Tuning a minibinder against mitochondrial methylmalonyl-CoA epimerase

The surface this binder covered on mitochondrial methylmalonyl-CoA epimerase consisted mostly of loops and helical segments, with a few strand residues, and it mixed hydrophobic side chains with charged ones. The binder was a helical miniprotein of 82 residues. All structures and binding outcomes here were computed, not measured.

Target sequence: MAFRLFTSKISRAAVLPLSWRSVTNSPGIQEKLWKLGKLNHVAIAVPDLDQASKMYRNILGADVSDVQDLPEHGVSTIFVNLGNTKLELLHPLGENSPIAGFLKKKTDGGIHHICIEVDDIKEAMKDLQKHNIRALNPEPKIGAHGKPVVFLHPKDCGGVLVEMEQA

Starting binder: GFEDLSEEQQKLIKEGWNEVFNFQLNLIHQGLADEEFDKKSQEYFIKLNKAKKEGDLEKFLKYYDEFVEYMKKVFEERKKNQ

A model of the two together, with the target as the first chain:
Amino acid sequence: MAFRLFTSKISRAAVLPLSWRSVTNSPGIQEKLWKLGKLNHVAIAVPDLDQASKMYRNILGADVSDVQDLPEHGVSTIFVNLGNTKLELLHPLGENSPIAGFLKKKTDGGIHHICIEVDDIKEAMKDLQKHNIRALNPEPKIGAHGKPVVFLHPKDCGGVLVEMEQA
Amino acid sequence: GFEDLSEEQQKLIKEGWNEVFNFQLNLIHQGLADEEFDKKSQEYFIKLNKAKKEGDLEKFLKYYDEFVEYMKKVFEERKKNQ
């Protein structure tokens, strides 16, 4: 039994698939132990990473990075640098991609999640729990960019998956 | 605790945790998660996180297997309604 995980014997058929409140952080009007920061990125799931990259680079004239494969996180990614934030173009990599189900439902792609920085993710999670905002991971985990992150349930965030990332 | 496990055991826990998190998210994005699913998923993640912190691989794998079986049933029962 224990060696099923060790040998990666999860059935593909069974895994097929593979399953917010706006607040102002104006100084002096809220006494919180945490603050929102910058919009770190908007993640866009795309069915064809090369095609999407070329549209941004060659048609929109954007600063587009090289592709990066992140197999431990199940995605290939390209960044579109906009100066004030970045777009993260995502395509599934490997058999356990966290975005495969999104693309199965929205085959032409779309905005998968937004990522907002916070200065104290643990205090943010405590406060969100008091307001009944569901975190998909009950404790911070290390995200694809090496920082602690938490994902908020889309049903509590207007249908959008929100990632909070420790600044 | 977790730090007392071998590197191979630590990797197994990390990979297993990510697999069930990704499975949960894929079901959510396919519209197959309801309030009951969300509650049970939280209960499983709490149990998995506790087993991880204790370094209890046997308990972790027990909850991992249970959660995978639960999510497989949810997927099979609800994909017919799409």

Each candidate was made from the working design, meaning the best one up to that point. Residues belong to the binder unless marked as the target's.

The first candidate combined L12H, E19D and F21Y in helix 1. L12 had no steady contact, E19 grazed target N96, and F21 lay against target L136, N137, K141 and F151. Predicted binding trailed that of the starting design. The binder shifted, and Y21 kept only target K141 and F151, while H12 and D19 made no lasting contact. The added hydroxyl may have suited this partly hydrophobic site poorly, though it was not tested alone.

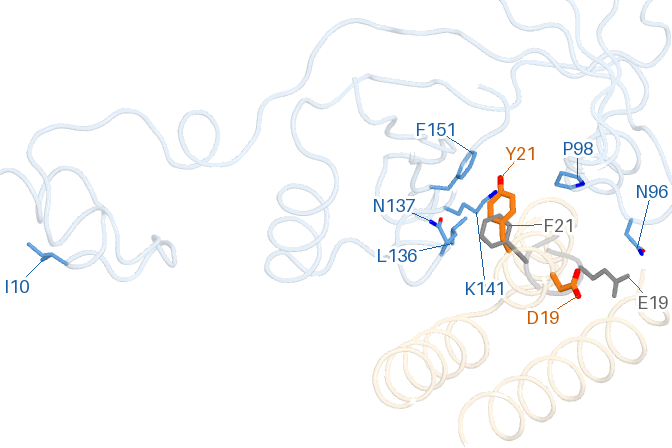
F21Y and E19D near target N96, L136, K141 and F151, with old side chains in gray, new ones in orange and target residues in blue. Each close-up shows one of several predicted models, with close polar atoms joined by dashes; the text counts only contacts that most of the models share.

The second candidate carried F21S, N26I and Q42A. Besides the F21 ring, these replaced two amides that hydrogen-bonded to the target backbone, N26 at target S97 and G101, and Q42, in helix 2, at target A135. This variant was predicted to bind far worse. It could not be placed reliably on the target, plausibly because it gave up ring packing and two polar anchors at once.

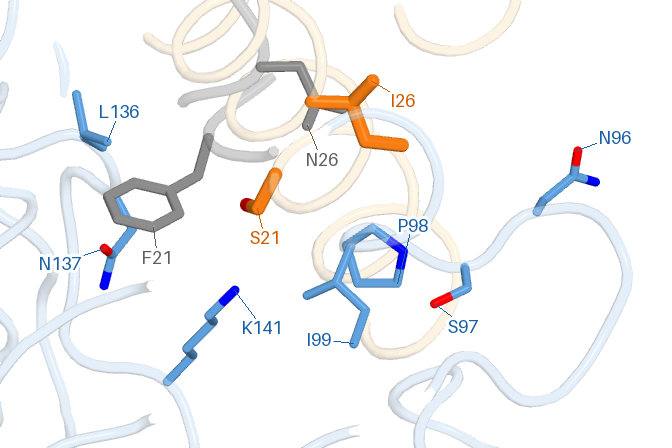
N26I and F21S beside target S97, P98, L136 and N137.

Next, F21R alone replaced that same ring. Afterward, the binder was expected to hold the target far more loosely than the working design did. No dependable binding arrangement emerged. This mutation isolated position 21, and suggested that the site by target L136 and F151 needs a hydrophobic ring and cannot accommodate a flexible, charged chain.

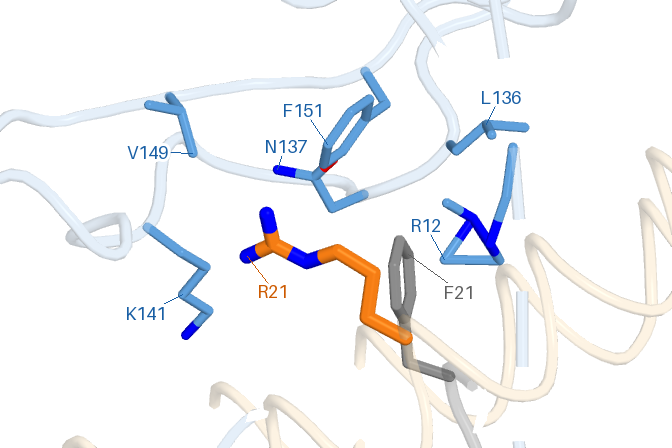
F21R among target L136, N137, K141 and F151.

D38F changed a helix 2 aspartate that formed a salt bridge with target R134 and both touched and hydrogen-bonded to target H153. The prediction was that this mutant should bind more avidly, and it became the working design. F38 rested on target R134 and L136 in a shifted pose, and E35 took over the salt bridge. I28 lost target H153, and A33 lost its backbone hydrogen bond to target K155. The ring probably paid for those losses by covering nonpolar surface while a neighbor preserved the charge pairing.

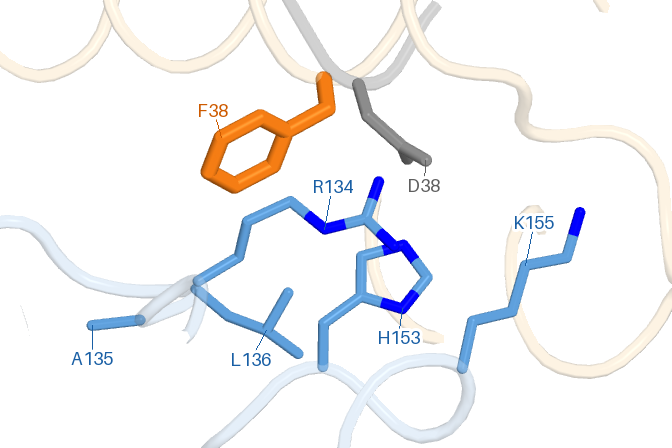
D38F next to target R134, L136 and H153.

N22I, Q30W and F38E came together. N22 had hydrogen-bonded to the backbone of target N96 and touched target P98, Q30 had touched target G101, and F38 had covered target R134 and L136. In modelled binding, the trio made the binder far inferior to the working design. The pose moved, with I22 against target N96 and P98, W30 against target G101, K104 and K105, and E38 bonded to target H153. Losing the F38 ring was a likely cost, but the other mutations could have contributed.

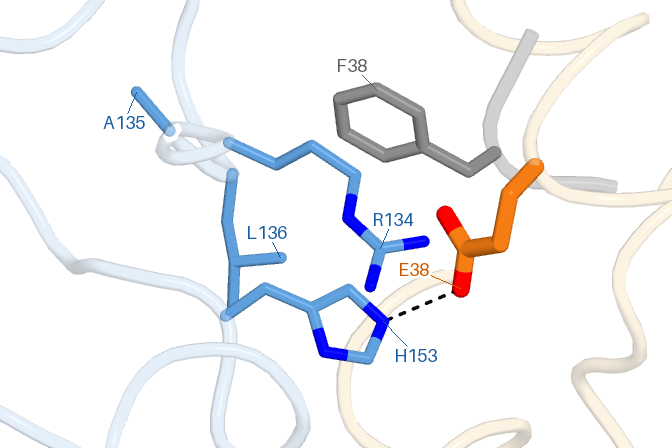
F38E with target R134, L136 and H153.

Another candidate joined N22K, E35Q and F75W. N22 sat at target N96 and P98, E35 paired with target R134, and F75 in helix 3 had no regular partner on the target. Per the model, the set probably lowered affinity a great deal. With no trustworthy pose, the cause stayed open: a crowded lysine, a lost salt bridge and disturbed packing within the binder were all possible.

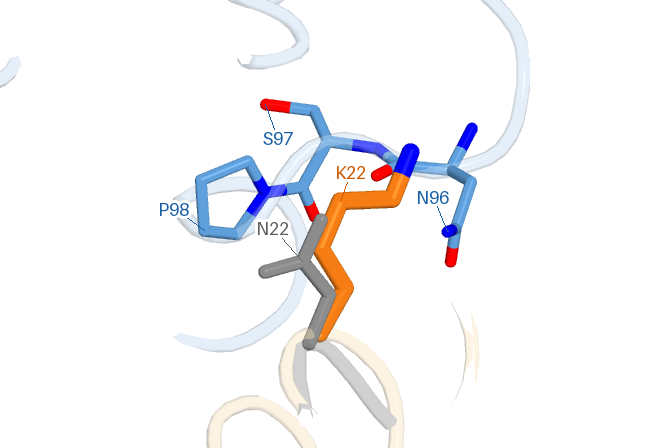
N22K, superimposed on the earlier design's pose, near target N96, S97 and P98.

W17Q, F23Q and L25W all fell in helix 1. W17 had leaned on target N137 and K141, F23 had no steady contact, and L25 had met target L161. Computed binding fell far behind that of the working design, and the complex was too uncertain to read. Tryptophan may have been too bulky at position 25, although its effect could not be separated from the others.

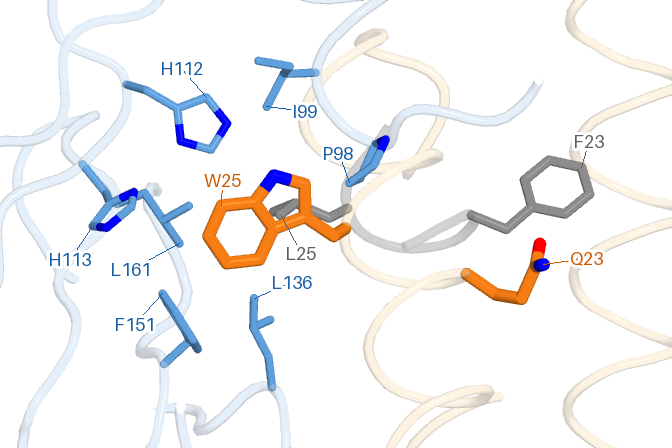
L25W and F23Q near target P98, H112, F151 and L161.

The next candidate had E19P, L25A and N26H. E19 brushed target N96, L25 touched target L161, and N26 bonded to the backbone of target S97 and G101. The variant was predicted to bind much worse, and no convincing placement was found. Each change was a plausible cause, since proline can strain a helix, alanine fills less space than leucine, and histidine cannot readily copy an amide's hydrogen-bond geometry.

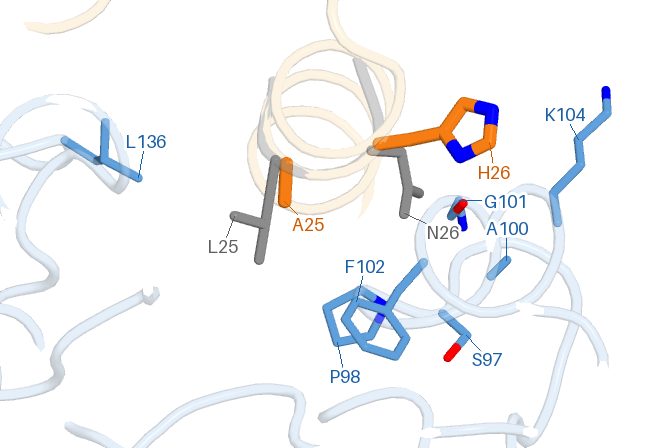
N26H and L25A, overlaid on the earlier design's pose, with target S97, P98, G101 and F102.

K14R and N22A changed a helix 1 lysine with no stable target contact and the asparagine at target N96 and P98. After these mutations, the modelled binder held on more tightly, and both were carried forward. R14 lay against target E72 and formed a salt bridge with it, while A22 kept target P98 but gave up the hydrogen bond. Arginine's reach and broad charged tip probably helped, and the N22 bond appeared dispensable here.

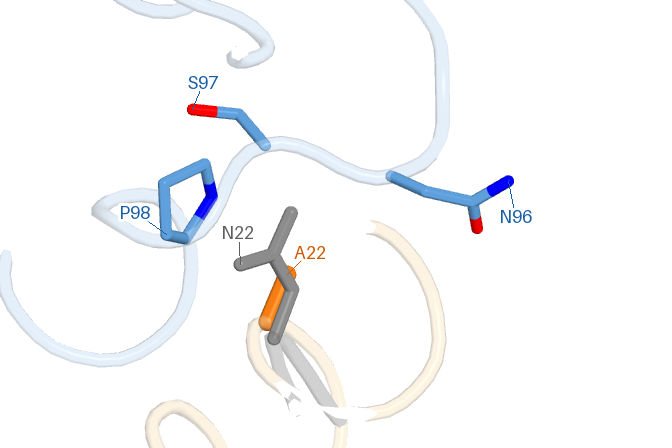
N22A beside target N96, S97 and P98.

R14D then reversed the charge on the residue paired with target E72. This mutant was expected to bind less avidly than the working design. D14 made no lasting contact, as would be natural for a short acid near another acid. That supported a real contribution from the arginine, without showing whether N22A had also helped.

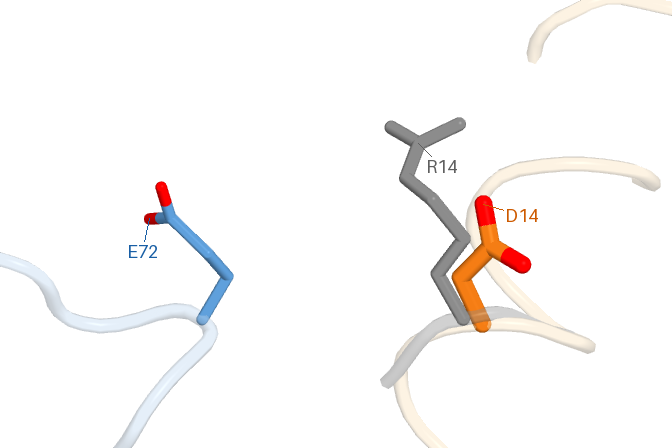
R14D and target E72.

Q30E altered a helix 1 glutamine that touched target G101 and K105. In predicted binding, it put the binder about on par with the working design, and it was not kept. E30 retained target G101 and exchanged target K105 for packing and a salt bridge with target K104. An exposed ion pair may gain little over the interactions both charges already have with water.

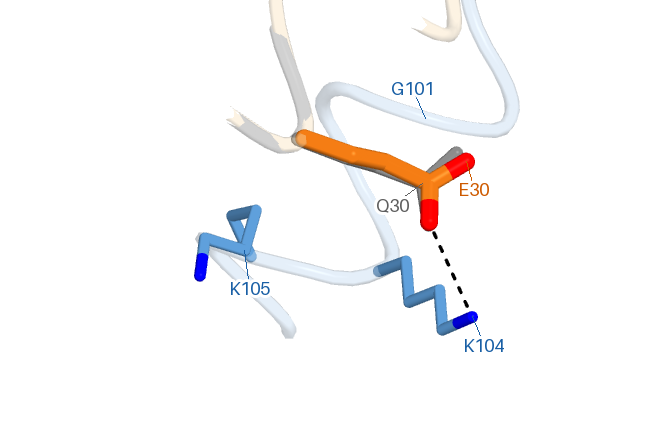
Q30E alongside target G101, K104 and K105.

F38M replaced the ring lying on target R134 and L136. According to the model, it probably reduced affinity sharply. M38 touched target H153 instead, Q30 lost target K105, and Q42 lost a hydrogen bond to the backbone of target L136. Hydrophobicity alone therefore seemed insufficient. Aspartate, glutamate and methionine had all settled against target H153, and only the flat ring had covered target L136.

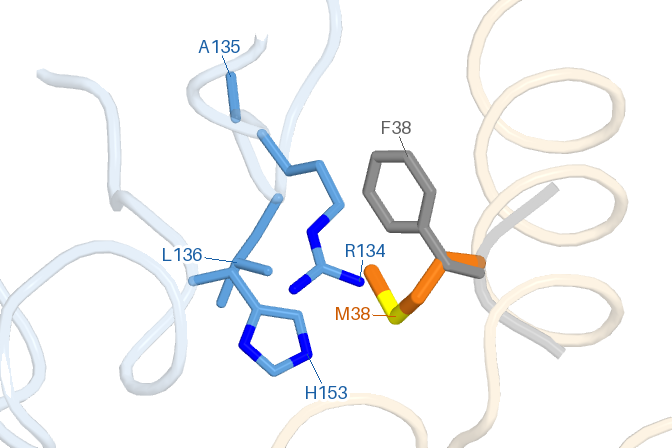
F38M near target R134, L136 and H153.

E15K reversed a helix 1 charge that only skimmed target E72. Predicted binding resembled that of the working design, which stayed unchanged. K15 formed no steady contact, so an opposite charge nearby was apparently not enough to make a salt bridge.

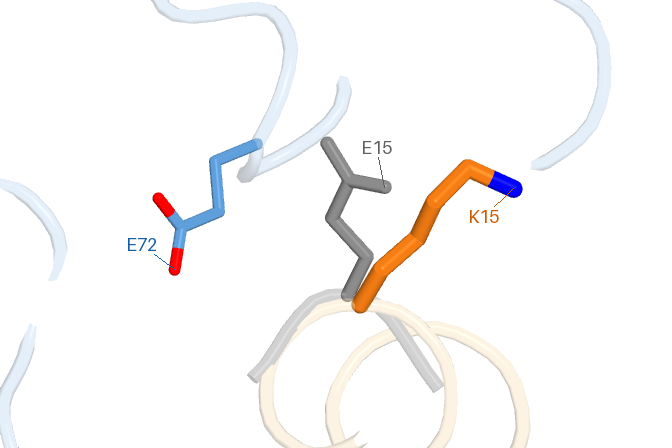
E15K and target E72.

W17E, F23K and M71Q were tried together. W17 had rested on target N137 and K141, whereas F23 and the helix 3 residue M71 had no persistent target contacts. The variant was predicted to bind better and became the working design. K23 hydrogen-bonded to target N96, and neither E17 nor Q71 engaged the target steadily. The unchanged Q24 now touched target L136 and bonded to its backbone. These gains may have outweighed the lost tryptophan packing, but no single mutation could be credited.

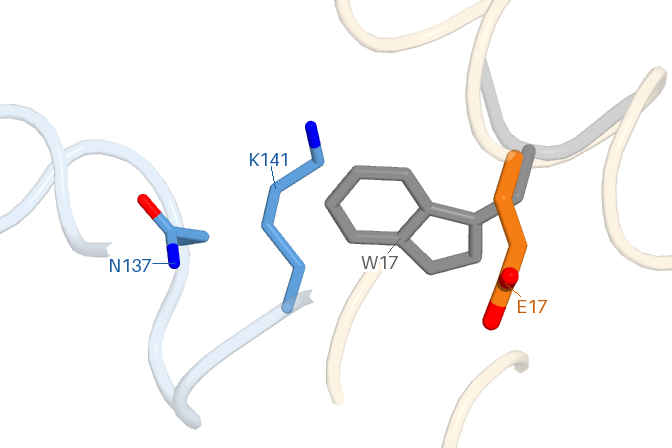
W17E beside target N137 and K141.

E19P, I28L and K53E changed residues that respectively touched target N96, lay against target L136 and P154, and formed a salt bridge from helix 2 to target E139. In computed binding, they left the binder inferior to the working design. P19 and L28 kept the same partners, but E53 lost its contact. The R14 salt bridge also disappeared, as did packing of Q24 on target L136 and H29 on target L161, while F38 gained target H153. Charge repulsion at position 53 and proline strain in helix 1 were both reasonable suspects.

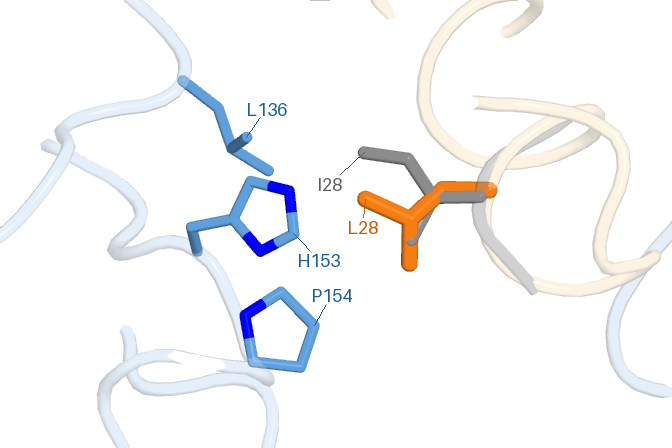
I28L with target L136, H153 and P154.

The best design overall carried K14R, W17E, N22A, F23K, D38F and M71Q. It was predicted to bind far better than the start, with a confidently modelled interface.

Final binder: GFEDLSEEQQKLIREGENEVFAKQLNLIHQGLADEEFFKKSQEYFIKLNKAKKEGDLEKFLKYYDEFVEYQKKVFEERKKNQ

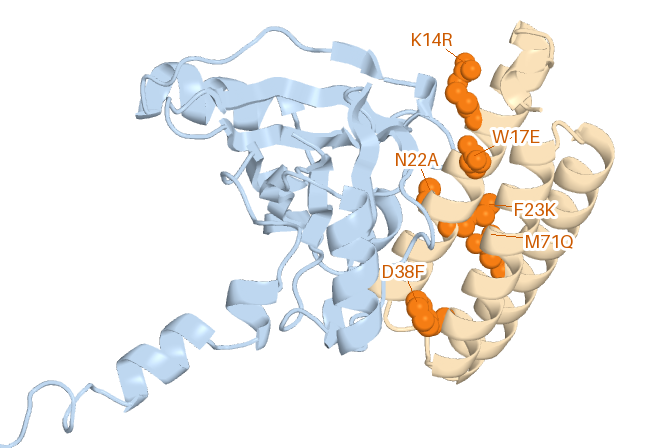
The whole final complex, with the target in pale blue, the binder in pale orange and side chains that differ from the start as orange spheres.

For this target, the predictions favored phenylalanine at binder positions 21 and 38, both touching target L136, and arginine at 14 to pair with target E72. Single mutations supported all three. The other preferences rested on contacts and combined mutations: aliphatic side chains at 25 and 28 for target L161, L136 and P154, histidine at 29 against target F102 and H112, and amides at 24, 26 and 42 to bond with the target backbone. Around these, the favored design had E35 and K53 opposite target R134 and E139, a small residue at 22, and a hydrogen-bonding lysine at 23. Positions 15 and 30 tolerated the charge changes tried, and 17 did not need its tryptophan.

The predictions argued against replacing either phenylalanine or putting an acid at 14. Less directly, they also disfavored proline in helix 1, large size changes at 25, loss of the amide at 26, and an acid at 53.